Fitting a nanobody to an acidic face of a cupin domain

How do you cover exposed hydrophobic side chains when they sit among carboxylates that are costly to take out of water? That was the problem at this site on the (S)-ureidoglycine aminohydrolase cupin domain-containing protein from Pseudomonadota, where strands and loops mix glutamate and aspartate with leucine, methionine and proline.

The target sequence was: MSILTIVDFSAPAKESSEYMPKAEAVLAGDPLQMVHTHFASPCGQLAAGTWEGTCGQWAVNFTESEYCEILEGVSVIRDADGVAKTVRAGDRFLIPAGFKGTWEVVEPCRKVFVSVEFKG

The starting nanobody was: EVQLVESGGGLVQPGGSLRLSCAASGFTFSRYIMSWVRQAPGKGLEWIGRIWAFGSTNYNPSLKSLVTISRDNSKNTLYLQMNSLRAEDTATYYCARRVRIDLSSGDIWGQGTTVTVSS

The predicted pose of the binder on its target:
């Protein structure tokens, strides 16, 4: 298999999509999101790329596990009890499937992500 | 006071080019999505495009080949480059903060600058 099959996130993404959380999930601001998808497996279980978000806060319910590396900006993740984790440029973490809480973008935020959802 | 001030409008011949500027003050410009919107005489608002804090852009598909949006965060300035202008591009051009594609929201707008395309 060629070296050219390695997916380079500095190259243009295959697909870019703009998203807004459902209105009932938005708690503050206008949290627009842009996803640049660099890889998606044919089976739909693995996706990777970059994400950026504008200031705002919304409810999250992760059905997949997601590795995150924050490249720029500041976000605050809170669990159902309101316990907070602040994440900034350079921070690396994994959000496990089943996590519920909120994501707040405090300063416009950009991250690398790899998400995995096992279907069976 | 939060302000957006457009400039660079005027009379231009068909086929010409024009660069509009939008000077921002009173807020941290580098943290916001910024947009261009236009209104032709007697018509509704038409979304042109937006630029994200880190430089990603989204354009109205019907205008994508004619316009380029850029920003200089160090100068708090938003730009709209327009090429190959036609009479139907005659409009008042507005810069705005956080305008969505469907024009359903937007919190701060400039006063606009008028572009007239006429031979």

All structures and outcomes here were computed, not measured. Residues are numbered sequentially along each chain, not by an antibody scheme. Each candidate carried one swap in the nanobody and was compared with the parent, the best design up to that point. The starting design had no reliably modelled pose, so its contacts were unknown.

The first candidate changed isoleucine 33 to alanine, trimming a CDR1 side chain to a methyl group. This was predicted to impair binding. The pose stayed uncertain, so lost hydrophobic surface was only a possible explanation.

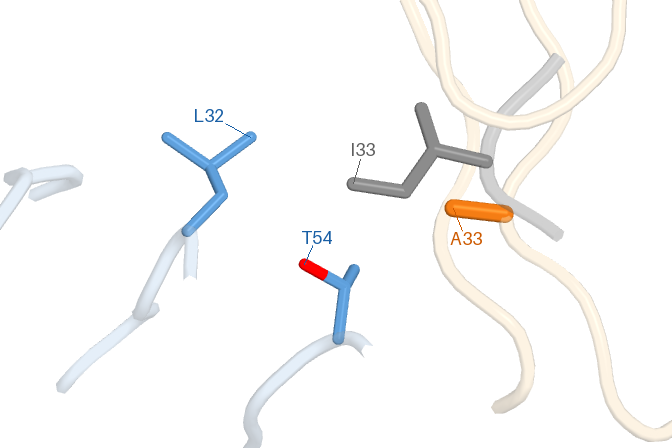
Isoleucine 33 (gray) to alanine (orange), with target Leu32 and Thr54 in blue. Only one of the repeated predictions is pictured each time, with dashes for its possible hydrogen bonds; the discussion ignores those that don't recur across predictions.

Also in CDR1, arginine 31 to glycine removed a long, charged side chain altogether. Predicted affinity fell. There were no dependable contacts to explain why, though glycine may have loosened the loop.

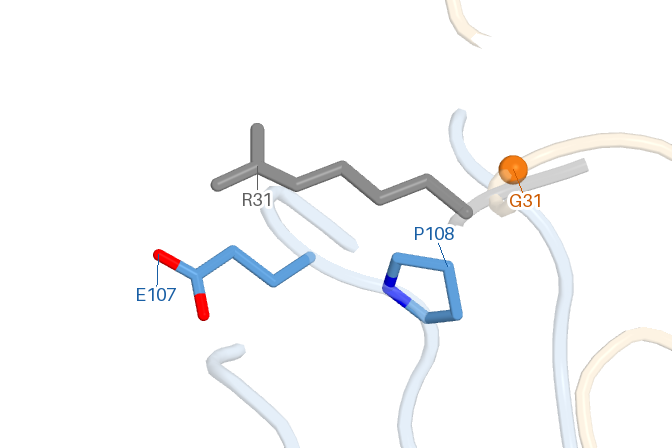
Arginine 31 to glycine, with target Glu107 and Pro108.

In CDR3, arginine 100 to valine traded a positive charge for a small branched hydrocarbon. Predicted binding was about the same, and the parent stayed. Val100 only grazed the target's Asp30.

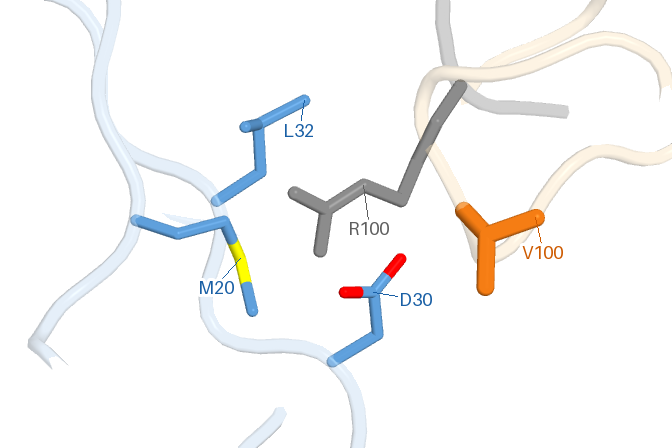
Arginine 100 to valine, with target Met20, Asp30 and Leu32.

Isoleucine 33 to leucine kept the size of this CDR1 residue but moved its branch point. Predicted affinity held level. No clear pose emerged, but the contrast with alanine suggested that aliphatic bulk mattered more than branching.

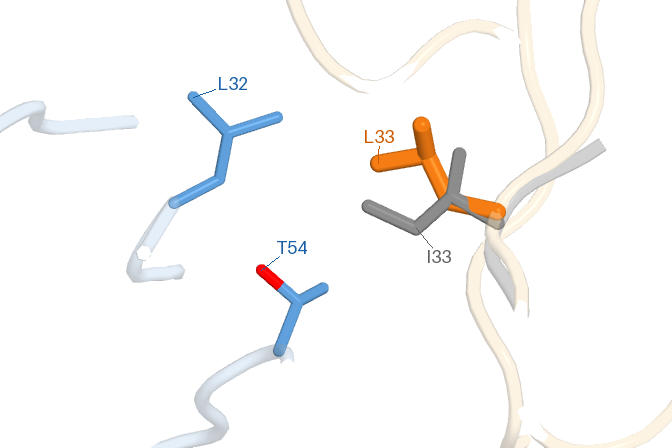
Isoleucine 33 to leucine, with target Leu32 and Thr54.

Phenylalanine 54 to glutamate replaced an aromatic ring in CDR2 with a carboxylate. This candidate was expected to be a weaker binder. Its placement was unresolved, though an added negative charge would plausibly suit an acidic surface poorly.

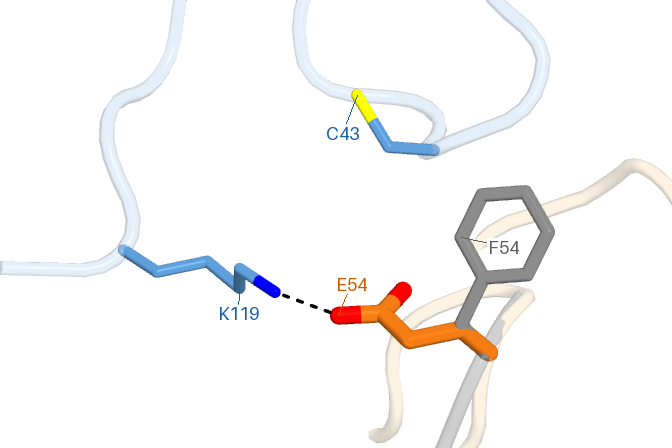
Phenylalanine 54 to glutamate, with the old binder laid onto the new pose and target Cys43 and Lys119 drawn.

Arginine 31 to methionine kept a long, flexible chain in CDR1 without the charge. It made little difference to predicted binding and was not kept. Met31 rested against target Glu107 and Pro108, suggesting that a neutral chain could stand in for arginine.

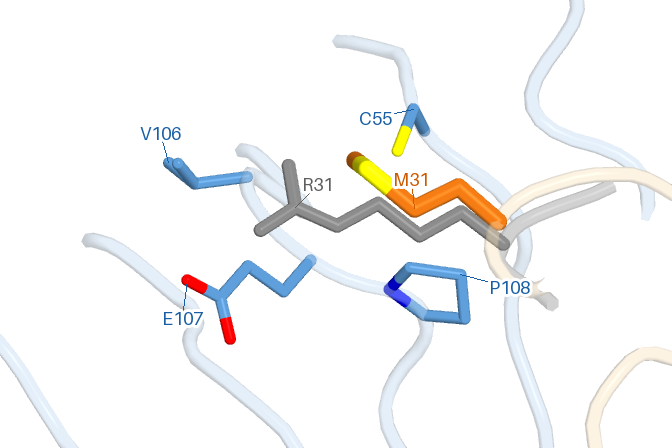
Arginine 31 to methionine, with target Cys55, Val106, Glu107 and Pro108.

Arginine 100 to asparagine put a short, neutral amide in CDR3. Predicted affinity was essentially unchanged. Like valine, asparagine made only marginal contact with target Asp30, so the position seemed to contribute little.

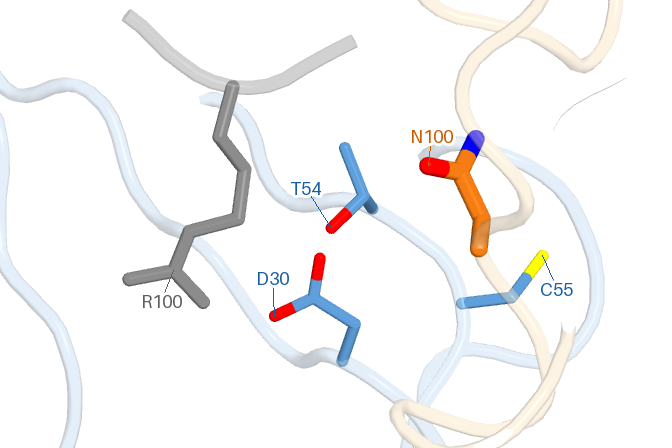
Arginine 100 to asparagine, with the old binder laid onto the new pose and target Asp30, Thr54 and Cys55 drawn.

Tryptophan 52 to lysine exchanged a broad CDR2 ring for a flexible cation. The swap was predicted to impair binding. No trustworthy pose resulted, but positive charge apparently could not replace the aromatic surface, even against an acidic site.

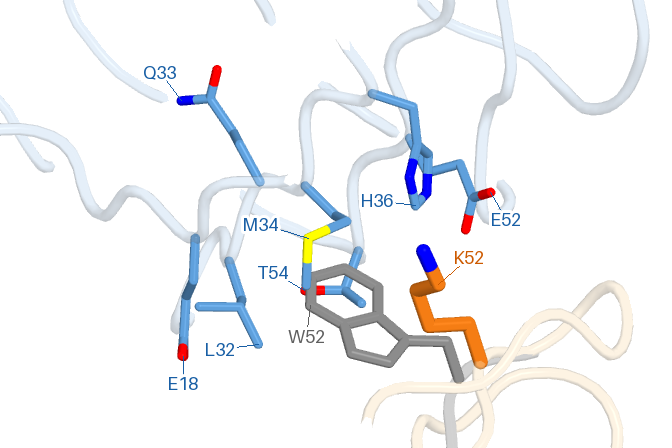
Tryptophan 52 to lysine, with target residues including Glu18, Leu32, Met34 and Glu52.

Isoleucine 33 to phenylalanine brought a larger, flat side chain into CDR1. Predicted affinity dropped, and the pose remained unsettled. Together with alanine and leucine, this pointed to a preference for a medium-sized aliphatic residue.

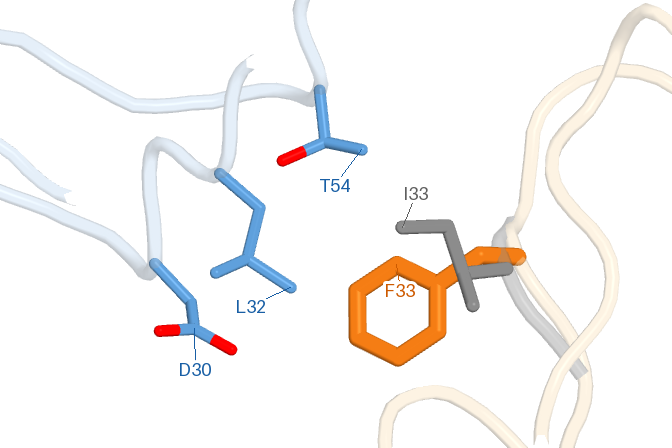
Isoleucine 33 to phenylalanine, with target Asp30, Leu32 and Thr54.

Phenylalanine 54 to asparagine made this CDR2 position small and polar without charging it. A weaker binder was expected. Contacts could not be assigned, but the result suggested that glutamate's charge had not been the whole problem.

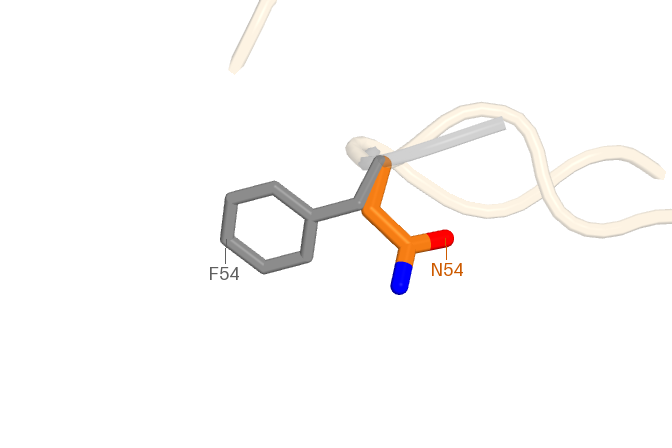
Phenylalanine 54 to asparagine, with the old binder laid onto the new pose and no target residue close enough to draw.

Arginine 31 to leucine placed a branched hydrophobic residue in CDR1. It was predicted to impair binding and gave no reliable pose. Since methionine was tolerated and glycine was not, the position may have needed a long, unbranched chain.

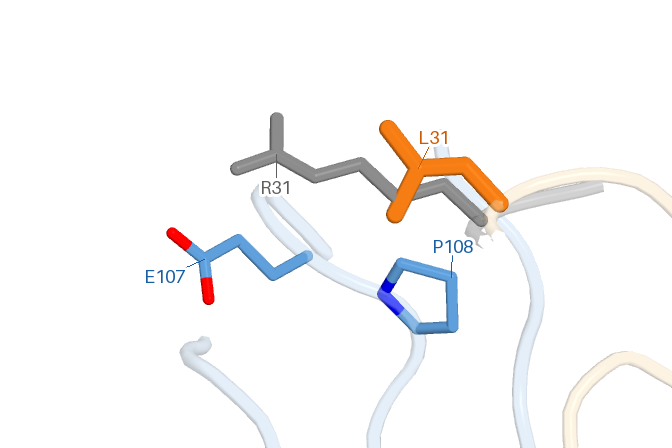
Arginine 31 to leucine, with target Glu107 and Pro108.

Phenylalanine 54 to histidine kept a ring in CDR2, though a smaller and more polar one. Predicted affinity fell. The binding geometry was still uncertain, but aromatic character alone appeared insufficient without phenylalanine's size or hydrophobicity.

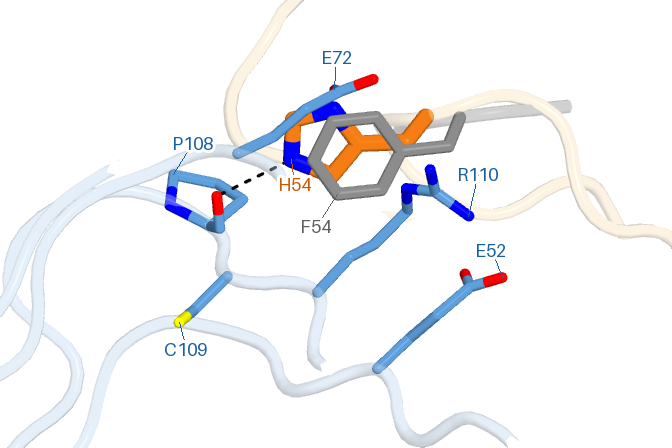
Phenylalanine 54 to histidine, with target Glu52, Glu72, Pro108, Cys109 and Arg110.

Alanine 53 to proline, again made in the starting design, restricted the CDR2 backbone between two aromatic residues. This was predicted to improve binding, and the candidate became the parent. Pro53 lay against target Thr54 and Pro108. Its ring probably added packing surface and may have held the neighbouring aromatics in a useful arrangement.

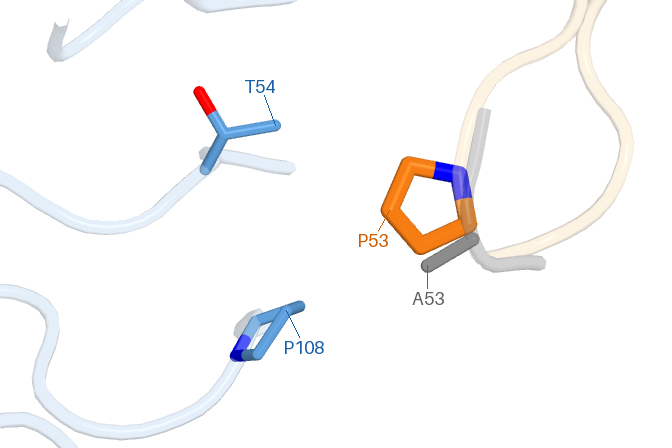
Alanine 53 to proline, with target Thr54 and Pro108.

With Pro53 in place, asparagine 58 to serine shortened a CDR2 residue that had leaned on target Glu18. Predicted affinity rose, and the swap was carried forward. Ser58 formed a hydrogen bond to Glu18, probably because its compact hydroxyl could meet the carboxylate at a better distance and angle than the amide had.

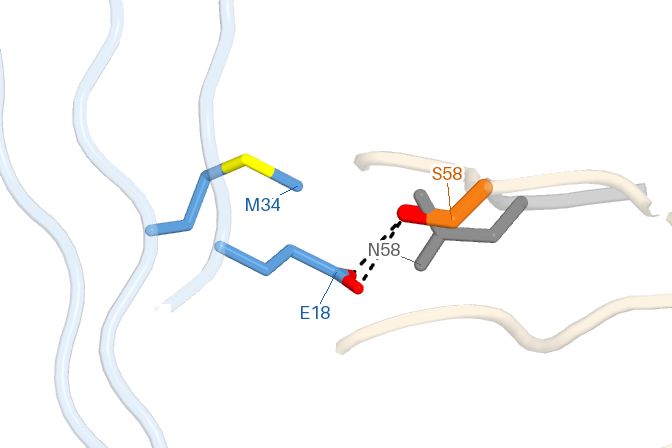
Asparagine 58 to serine, with target Glu18 and Met34.

Tryptophan 52 to phenylalanine was made in the parent carrying Pro53 and Ser58. The CDR2 tryptophan had hydrogen-bonded to target Glu18 and packed against it, along with Leu32, Gln33, Met34, Glu52 and Thr54. The candidate was expected to be a stronger binder and became the parent.

Phe52 gave up the hydrogen bond and the Thr54 contact but kept the other packing. Elsewhere, nanobody Arg31 gained a hydrogen bond to the backbone of target Val106, nanobody Arg50 settled against target Leu32, and the backbone of nanobody Phe54 hydrogen-bonded to target Glu52. The smaller ring may have let the surrounding loops seat more closely, repaying the lost bond.

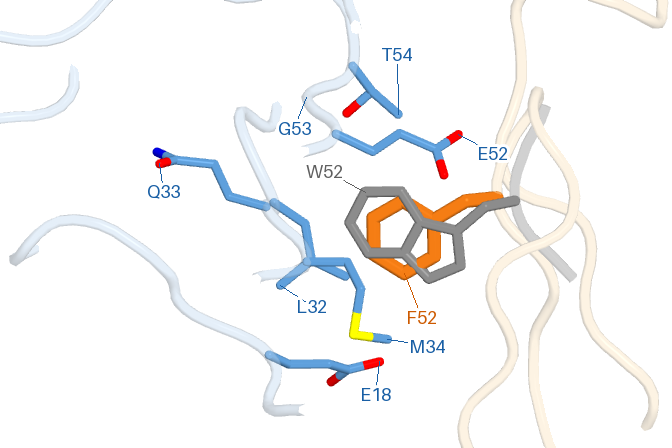
Tryptophan 52 to phenylalanine, with target residues including Glu18, Leu32, Gln33, Met34, Glu52 and Thr54.

Phenylalanine 54 to lysine put a positive charge into the new parent's CDR2. Besides making its backbone hydrogen bond, Phe54 had nestled against target Glu52, Glu72, Pro108, Cys109 and Arg110. Predicted affinity fell sharply, and the nanobody could no longer be placed with confidence. Despite the nearby glutamates, lysine fared poorly, as the other polar replacements had, which suggested that this patch depended on packing by a hydrophobic ring.

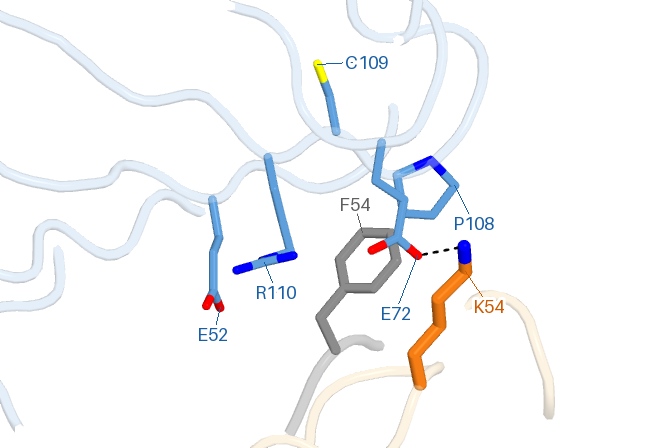
Phenylalanine 54 to lysine, with target Glu52, Glu72, Pro108, Cys109 and Arg110.

Arginine 100 to histidine altered a CDR3 residue that had only brushed target Asp30. Predicted binding stayed about level, so the parent was retained. His100 had no consistent target contact, while nanobody Arg98 picked up packing against Asp30. As with valine and asparagine, the side chain at 100 seemed peripheral.

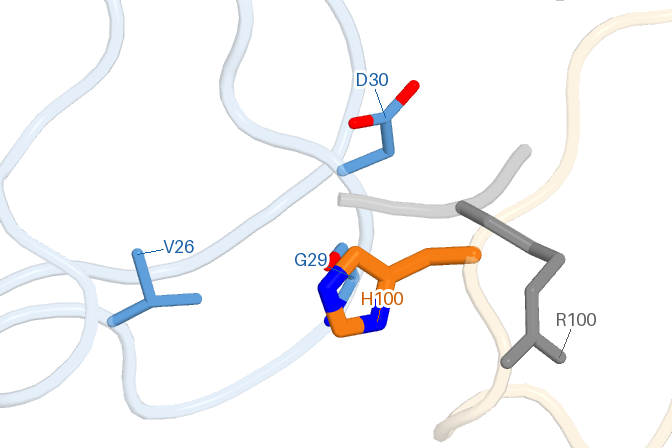
Arginine 100 to histidine, with target Val26, Gly29 and Asp30.

The best design overall combined three CDR2 swaps: alanine 53 to proline, asparagine 58 to serine and tryptophan 52 to phenylalanine. It was expected to be a far stronger binder than the start, although confidence in its modelled interface was only moderate.

Its sequence was: EVQLVESGGGLVQPGGSLRLSCAASGFTFSRYIMSWVRQAPGKGLEWIGRIFPFGSTSYNPSLKSLVTISRDNSKNTLYLQMNSLRAEDTATYYCARRVRIDLSSGDIWGQGTTVTVSS

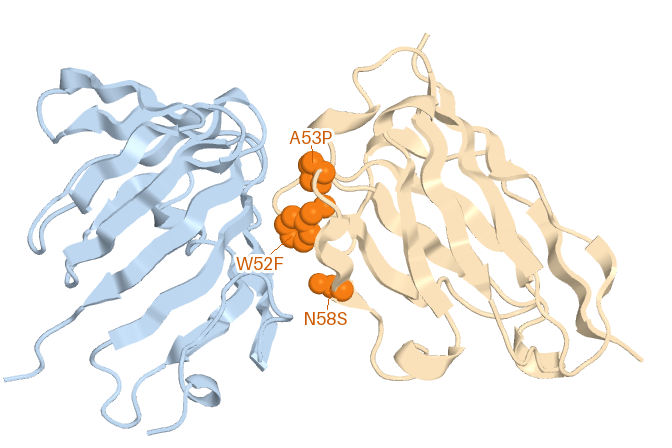
The final complex, with the target pale blue, the nanobody pale orange and the swapped side chains Phe52, Pro53 and Ser58 as orange spheres.

For this target, the predictions favored an interface centred on hydrophobic rings in CDR2. Nanobody Phe52 covered the target's Leu32 to Met34 stretch, Pro53 met target Thr54 and Pro108, and Phe54 lay across the patch around target Pro108 to Arg110. Polar partners served the nearby carboxylates: target Glu18 took a hydrogen bond from Ser58 and a salt bridge from Arg50, while target Glu52 and His36 hydrogen-bonded to Ser56. In CDR3, Arg98 touched target Leu32, and Ile101 packed against target Met20 while its backbone bonded to Asp30. Arg50, Ser56, Arg98 and Ile101 were never varied, so their roles rested on the model alone.

In CDR1, the predictions favored a long, unbranched residue at 31 near target Pro108 and a medium aliphatic one at 33 against target Leu32 and Thr54, while position 100 in CDR3 tolerated everything tried. They argued against glycine or leucine at 31, alanine or phenylalanine at 33, and polar or charged residues at 54. Acidic as the site was, they did not favor trading either CDR2 aromatic ring for a lysine.